# A nanobody against a Nautiliaceae gamma-glutamylcyclotransferase family protein

A tryptophan, followed directly by a tyrosine on the same loop, marked the site approached by this nanobody. The target was a gamma-glutamylcyclotransferase family protein from Nautiliaceae, possibly a single domain of it. All structures and binding effects described here were computed, and none was measured.

Target sequence: MTVFVYGSLKQNKKLHDFLKNAEFLGKAVTCKKYPLILSPSGWYPYLLNIPNTGFNIKGEVYKINYNLLKKLDRLEEVPFYYKRKRICVKINSKSISAWVYFYAGNKKFLVKDLIEEF

Starting nanobody: QVQLVESGGGLVQPGGSLRLSCAASGFTFSNYMMYWVRQAPGKGPEWLSHMTPKGGYTKYTDSVKGRFTISRDNAKNTLYLQMNSLKPDDTAVYYCVADGPGDDYDYYWGQGTQVTVSS

The predicted pose of the binder on its target:
């Protein structure tokens, strides 16, 4: 199983220790554009499941097992706070399918507030 | 319709403790990320702590780590901040802030409660 992370689970971010024993497969970008916005504190971002809006989001891909996927689901408070879905991401021009955590609710945003990378 | 009401502020001596409460109504509290923010005179807002909707994770800014504890009671729709080892630099208005699944551009803010740490 593979996961694409774009926020606090990335290398050098607050929650990366959850992935410390996972195999890093590489830096990646989403195949489709999505809106990524910062929380009010700036401490973490929201990824919105609104394809074709915003940017191709930069992040990282890790190989994980089912036990780690369950730990990440608890961390992201699935399904109440985030929802997990499979999306297309590119590593070095090669497309793969990876799990990603989308914000579970709706969020209005201004175009000026959209970011490409956290 | 949305309401956030902070209470528990006041005057306290350095080294003292206070517990702030934030009573929420008009929305599904258990679906909201909650924050404590303070604003001292002449300064911008300082984001102190957050807690995930179900309470699974908390984060603190460095200036309050080990002294302040955020908690929530989703059955009572109430957010708390336990403040220990208070310092004069903690003097500020303290706000709770709610961020959740709604489609608003803005976040919900309370009216604030004054905390004054002085001998």

Residues are numbered sequentially along each chain, not by an antibody scheme. Each variant was built on, and compared with, the incumbent, the best design up to that point.

## CDR1 and the target's tyrosines

The first edit was Met33→Glu, at a CDR1 methionine that lay against target Tyr44 and Tyr81. Predicted affinity rose, and this variant became the incumbent. The glutamate hydrogen-bonded to target Tyr44, Tyr46 and Tyr81 while packing against the last two. A carboxylate probably suited this cluster because it accepts bonds from tyrosine hydroxyls far better than methionine does.

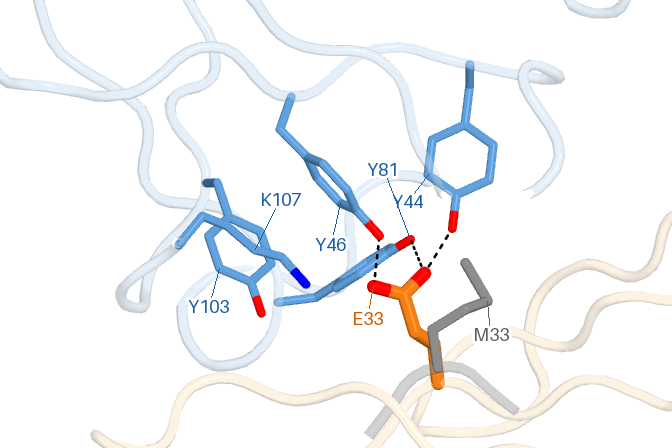
Met33→Glu near target Tyr44, Tyr46 and Tyr81, with the old side chain gray, the new one orange and target residues blue. Only one of the repeated predictions is pictured each time, with dashes for its possible hydrogen bonds; the text goes by what most predictions agree on, which may be fewer bonds.

## CDR3 along the target's loops

Tyr105→Pro and Tyr107→Glu replaced two CDR3 tyrosines that rested on target Lys108 and Pro40, respectively. The pair was expected to hurt. Both new residues kept those contacts, but binder Pro101 and Asp103 lost their hydrogen bonds to target Asn106. The loop may have shifted, though neither edit could be singled out.

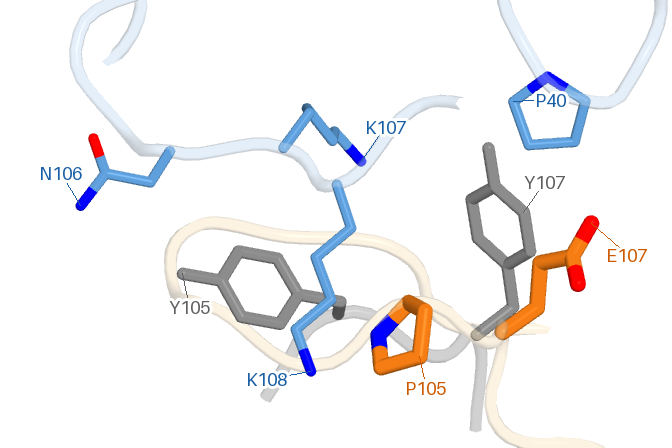
Tyr105→Pro and Tyr107→Glu, with target Pro40, Asn106 and Lys108.

Tyr105→Pro was next combined with Pro101→Ile, at a proline whose backbone bonded to that of target Asn106. Predicted affinity fell. Pro105 still met target Lys108, but Ile101 found no lasting partner, and binder Gly100 lost its bond to target Tyr103. The original proline may have helped shape the loop.

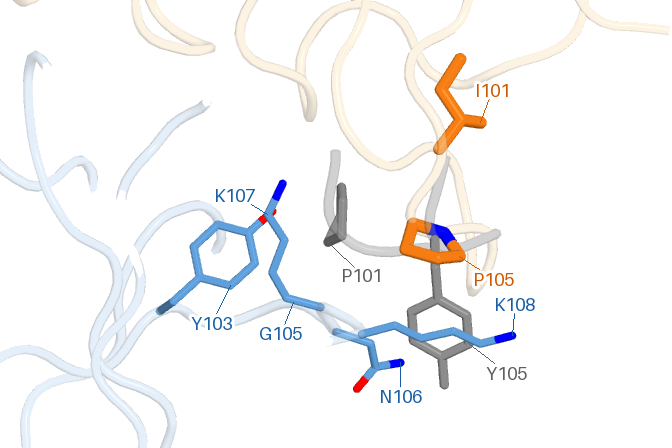
Pro101→Ile and Tyr105→Pro, with target Tyr103, Asn106 and Lys108.

Gly100→Lys put a long, charged side chain where the binder's backbone hydrogen-bonded to target Tyr103. Predicted affinity fell sharply, and the nanobody could not be placed reliably. This turn may have needed glycine's small size or its unusual backbone freedom.

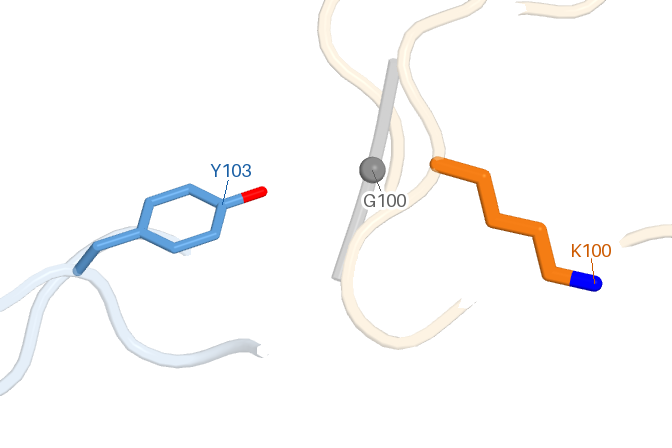
Gly100→Lys, with target Tyr103.

## The tyrosine cluster and its surroundings

Glu33→Asp shortened the acid bonded to target Tyr44, Tyr46 and Tyr81. Predicted affinity was essentially unchanged, and the incumbent kept glutamate. Aspartate reached Tyr44 and Tyr81 but not Tyr46, and CDR3 lost bonds to target Asn106. The carboxylate itself seemed to matter more than reaching all three tyrosines.

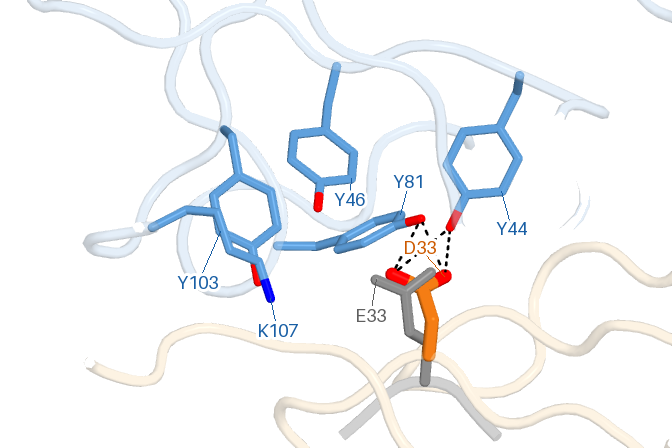
Glu33→Asp, with target Tyr44, Tyr46 and Tyr81.

Thr52→Pro altered a CDR2 residue that bonded to target Glu77 and touched Tyr81, while Gly100→Asn altered the glycine bonded to target Tyr103. Together they were expected to hurt. Proline, having no hydrogen-bond donor, kept only the Tyr81 contact, and Asn100 merely grazed target Tyr103 and Asn106. Either lost bond could have contributed.

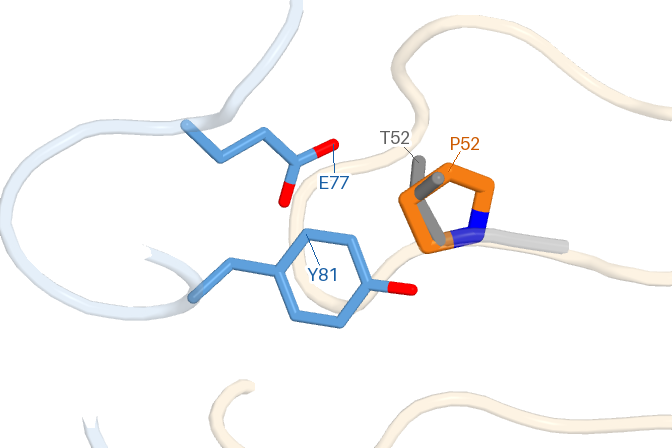
Thr52→Pro, with target Glu77 and Tyr81.

Asp99→Glu lengthened a CDR3 acid that bonded to target Tyr46 and formed a salt bridge with Lys107. It came with Gly102→Ser, at a residue just brushing target Asn106. Predicted affinity dropped steeply, and no dependable binding arrangement emerged. Since the charge was preserved, side-chain reach or loop shape may have been the problem.

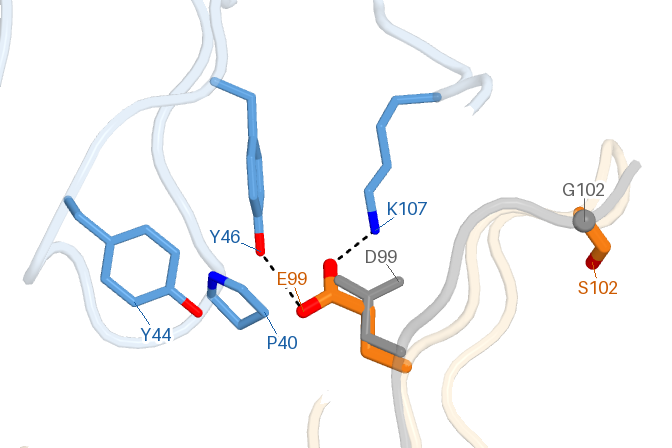
Asp99→Glu and Gly102→Ser, with target Pro40, Tyr46 and Lys107.

## CDR2 beside the tryptophan

His50→Trp enlarged a CDR2 residue that packed against target Trp43 and Tyr44 and bonded to the latter. Tyr105→Gln accompanied it, at the contact with target Lys108. This variant was expected to hurt. Trp50 retained the histidine's contacts, and Gln105 even added a bond to the Lys108 backbone, so the contacts did not explain the decline.

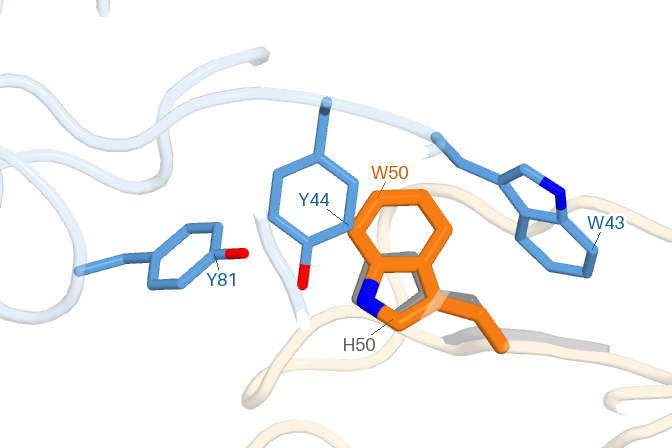
His50→Trp, with target Trp43, Tyr44 and Tyr81.

His50→Tyr changed that neighbor of target Trp43 and Tyr44 on its own. Predicted affinity fell. Tyrosine packed against both rings, but its hydrogen bond went to target Tyr81 instead of Tyr44, and two contacts elsewhere disappeared. Taken with the tryptophan variant, this suggested that the compact histidine fitted better than larger rings.

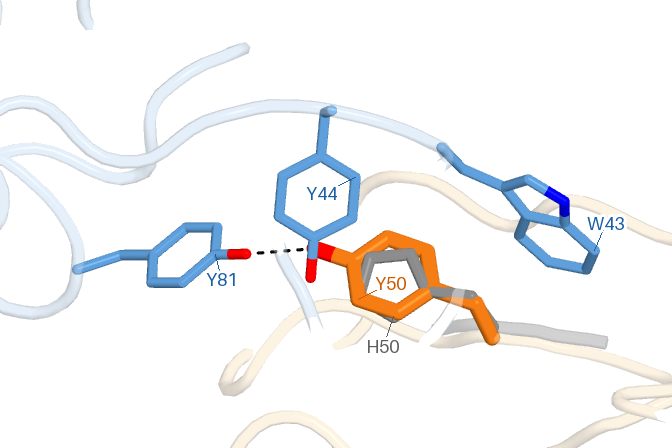
His50→Tyr, with target Trp43, Tyr44 and Tyr81.

Lys59→Tyr replaced a CDR2 lysine lying against target Lys14 and Trp43, and Gly100→Met replaced the glycine bonded to target Tyr103. The combination was expected to hurt badly, and it yielded no trustworthy model of the complex. Losing the glycine could have sufficed, as in the Gly100→Lys variant, so little was learned about Tyr59.

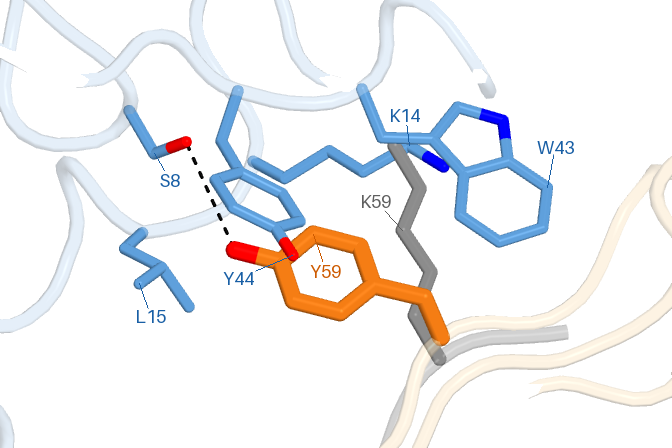
Lys59→Tyr, with target Lys14, Trp43 and Tyr44.

## The CDR3 tip

Asp103→Ser removed an acid bonded to target Asn106, and Tyr105→Pro again removed the ring resting on target Lys108. Predicted affinity rose, and both edits were carried forward. Neither new residue touched the target consistently. The backbone bond to target Asn106 passed from binder Pro101 to Gly102, and Gly100 let go of target Tyr103.

These contacts offered no clear explanation, although a more favorable loop shape was possible. Pro105 had also appeared in two variants expected to hurt, so it could not take the credit alone.

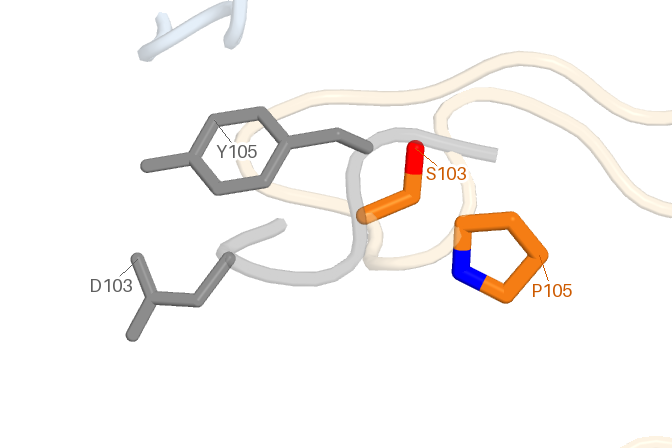
Asp103→Ser and Tyr105→Pro, with the old binder laid onto the new pose and no target residue near enough to draw.

## Around the tryptophan and the tyrosines

Lys59→Arg kept the positive charge of the residue lying against target Lys14 and Trp43. The edit was expected to help and joined the incumbent. Arginine left Lys14, packed against Trp43 and Tyr44, and bonded to target Ser8, though a few contacts elsewhere were lost. Its flat guanidinium group may have suited the aromatic surface better than lysine's amine.

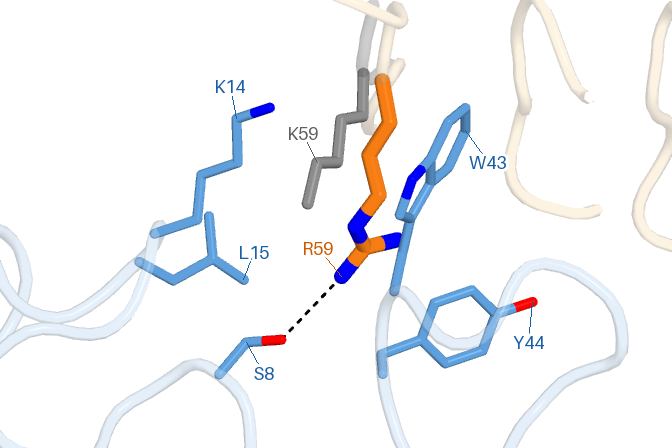
Lys59→Arg, with target Ser8, Lys14, Trp43 and Tyr44.

Glu33→Phe put a ring in place of the acid bonded to target Tyr44, Tyr46 and Tyr81. Predicted affinity plunged, with no credible placement of the nanobody. Although the surroundings were aromatic, phenylalanine could not satisfy their hydroxyls and may also have crowded them.

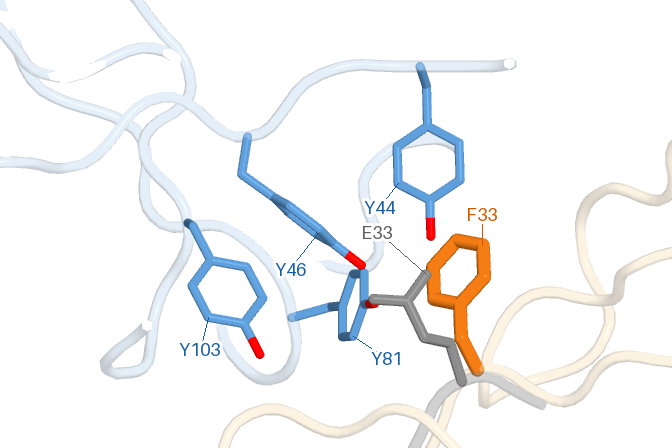
Glu33→Phe, with target Tyr44, Tyr46 and Tyr81.

## The leucine patch and the CDR anchors

Tyr57→Leu changed a CDR2 residue resting on target Leu15 and Leu75, and Tyr107→Gln changed the CDR3 ring on target Pro40. Predicted affinity rose, and both entered the incumbent. Leu57 kept both leucine contacts, Gln107 scarcely reached Pro40, and the backbone of binder Gly100 bonded to target Lys107. An aliphatic side chain plausibly matched the leucine patch, but the two edits were not separated.

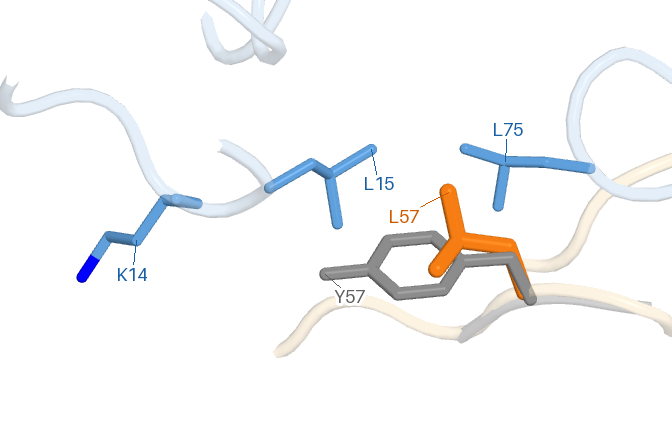
Tyr57→Leu, with target Leu15 and Leu75.

Glu33→Met restored the starting residue in place of the acid bonded to the three target tyrosines. It was paired with Asp104→Thr, at a CDR3 salt bridge to target Lys108. A large fall in predicted affinity followed. Methionine only packed against Tyr44 and Tyr81, threonine hardly met Lys108, and binder His50 lost its bond to Tyr44. The first variant implicated the loss of Glu33, while the salt bridge's share remained uncertain.

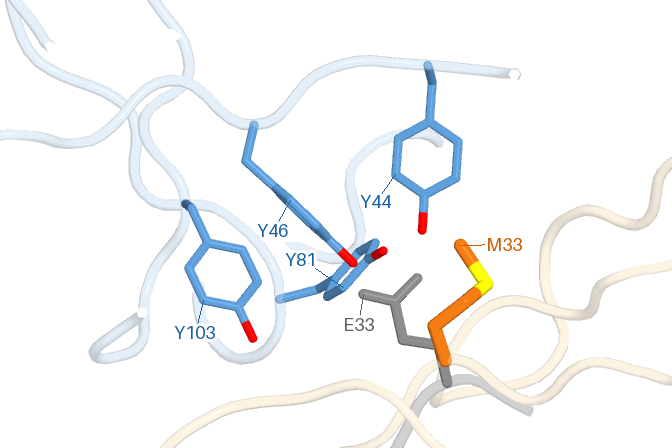
Glu33→Met, with target Tyr44, Tyr46 and Tyr81.

Gln107→Trp placed a large ring where glutamine only skimmed target Pro40. This was expected to hurt. Tryptophan did pack against the proline, but binder Pro101 lost the backbone bond it again had with target Asn106, and Asp104 lost its salt bridge to target Lys108. The added bulk probably displaced CDR3.

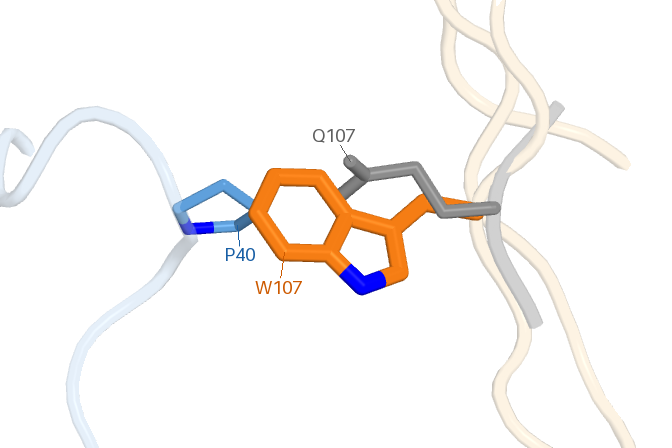
Gln107→Trp, with target Pro40.

Arg59→Lys reversed the earlier edit, at a residue now packed against target Trp43 and Tyr44. Predicted affinity fell. Lysine touched both rings and also target Lys14, while binder Trp47 lost contact with Trp43. Arginine was thus favored in both directions. Its Ser8 bond was already absent from the incumbent, making the fit against the rings the likelier reason.

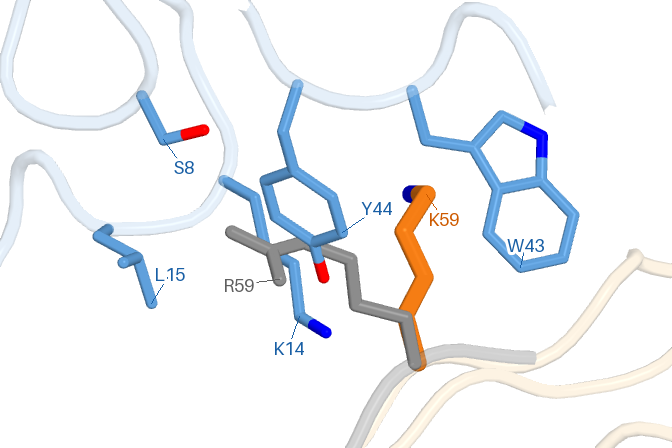
Arg59→Lys, with target Lys14, Trp43 and Tyr44.

Gly55→Asp changed a CDR2 residue at the fringe of target Glu77, and Asp99→Tyr replaced the acid that touched target Pro40 and paired with Lys107. The variant was expected to hurt severely. Tyr99 packed against target Pro40, Tyr46 and Lys107 but could form no salt bridge, while Asp55 remained marginally in contact with Glu77. The lost charge pair, repulsion between the acids, or both could have been responsible.

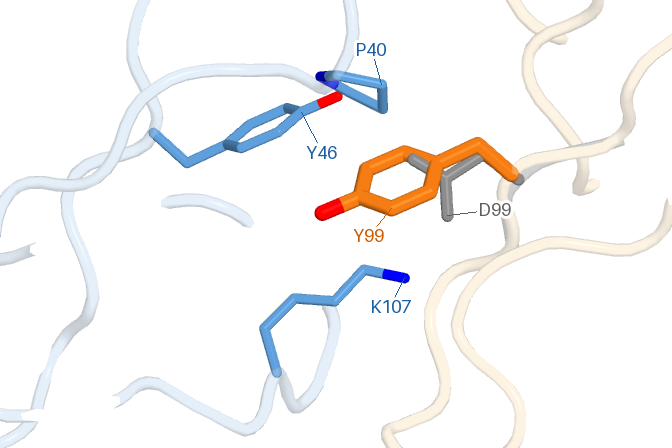
Asp99→Tyr, with target Pro40, Tyr46 and Lys107.

## The assembled interface

The best design carried Met33→Glu, Tyr57→Leu, Lys59→Arg, Asp103→Ser, Tyr105→Pro and Tyr107→Gln. Its predicted affinity was far above that of the start, and its interface was modelled with confidence.

Final nanobody: QVQLVESGGGLVQPGGSLRLSCAASGFTFSNYEMYWVRQAPGKGPEWLSHMTPKGGLTRYTDSVKGRFTISRDNAKNTLYLQMNSLKPDDTAVYYCVADGPGSDPDQYWGQGTQVTVSS

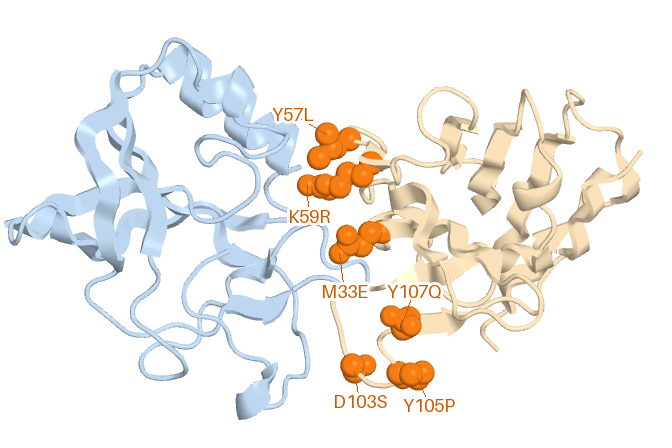
The final complex, with the target pale blue, the binder pale orange and the side chains that differ from the start as orange spheres.

## What the predictions favored

The clearest preference was for an acid at binder position 33, facing the hydroxyls of target Tyr44, Tyr46 and Tyr81. Glutamate and aspartate served about equally, while methionine and especially phenylalanine fared worse. Against target Trp43 and Tyr44, the predictions favored a compact histidine at binder position 50 and arginine over lysine at 59.

Elsewhere, the best design set Leu57 on the target's leucine patch, Tyr35 and Trp47 on target Pro40 and Ser41, and Thr52 and the CDR2 backbone in hydrogen bonds with target Glu77. In CDR3, Asp99 and Asp104 paired with target Lys107 and Lys108, while Gly100 and Pro101 supplied backbone bonds. Every variant that replaced one of those four lost predicted affinity, although only Gly100 was tested alone. Ser103 and Pro105 were favored as a pair, without steady contacts of their own.

The predictions argued against a side chain at binder position 100, larger rings at 50 and tryptophan at 107. Above all, they disfavored trading the binder's well-placed acids for nonpolar or aromatic packing.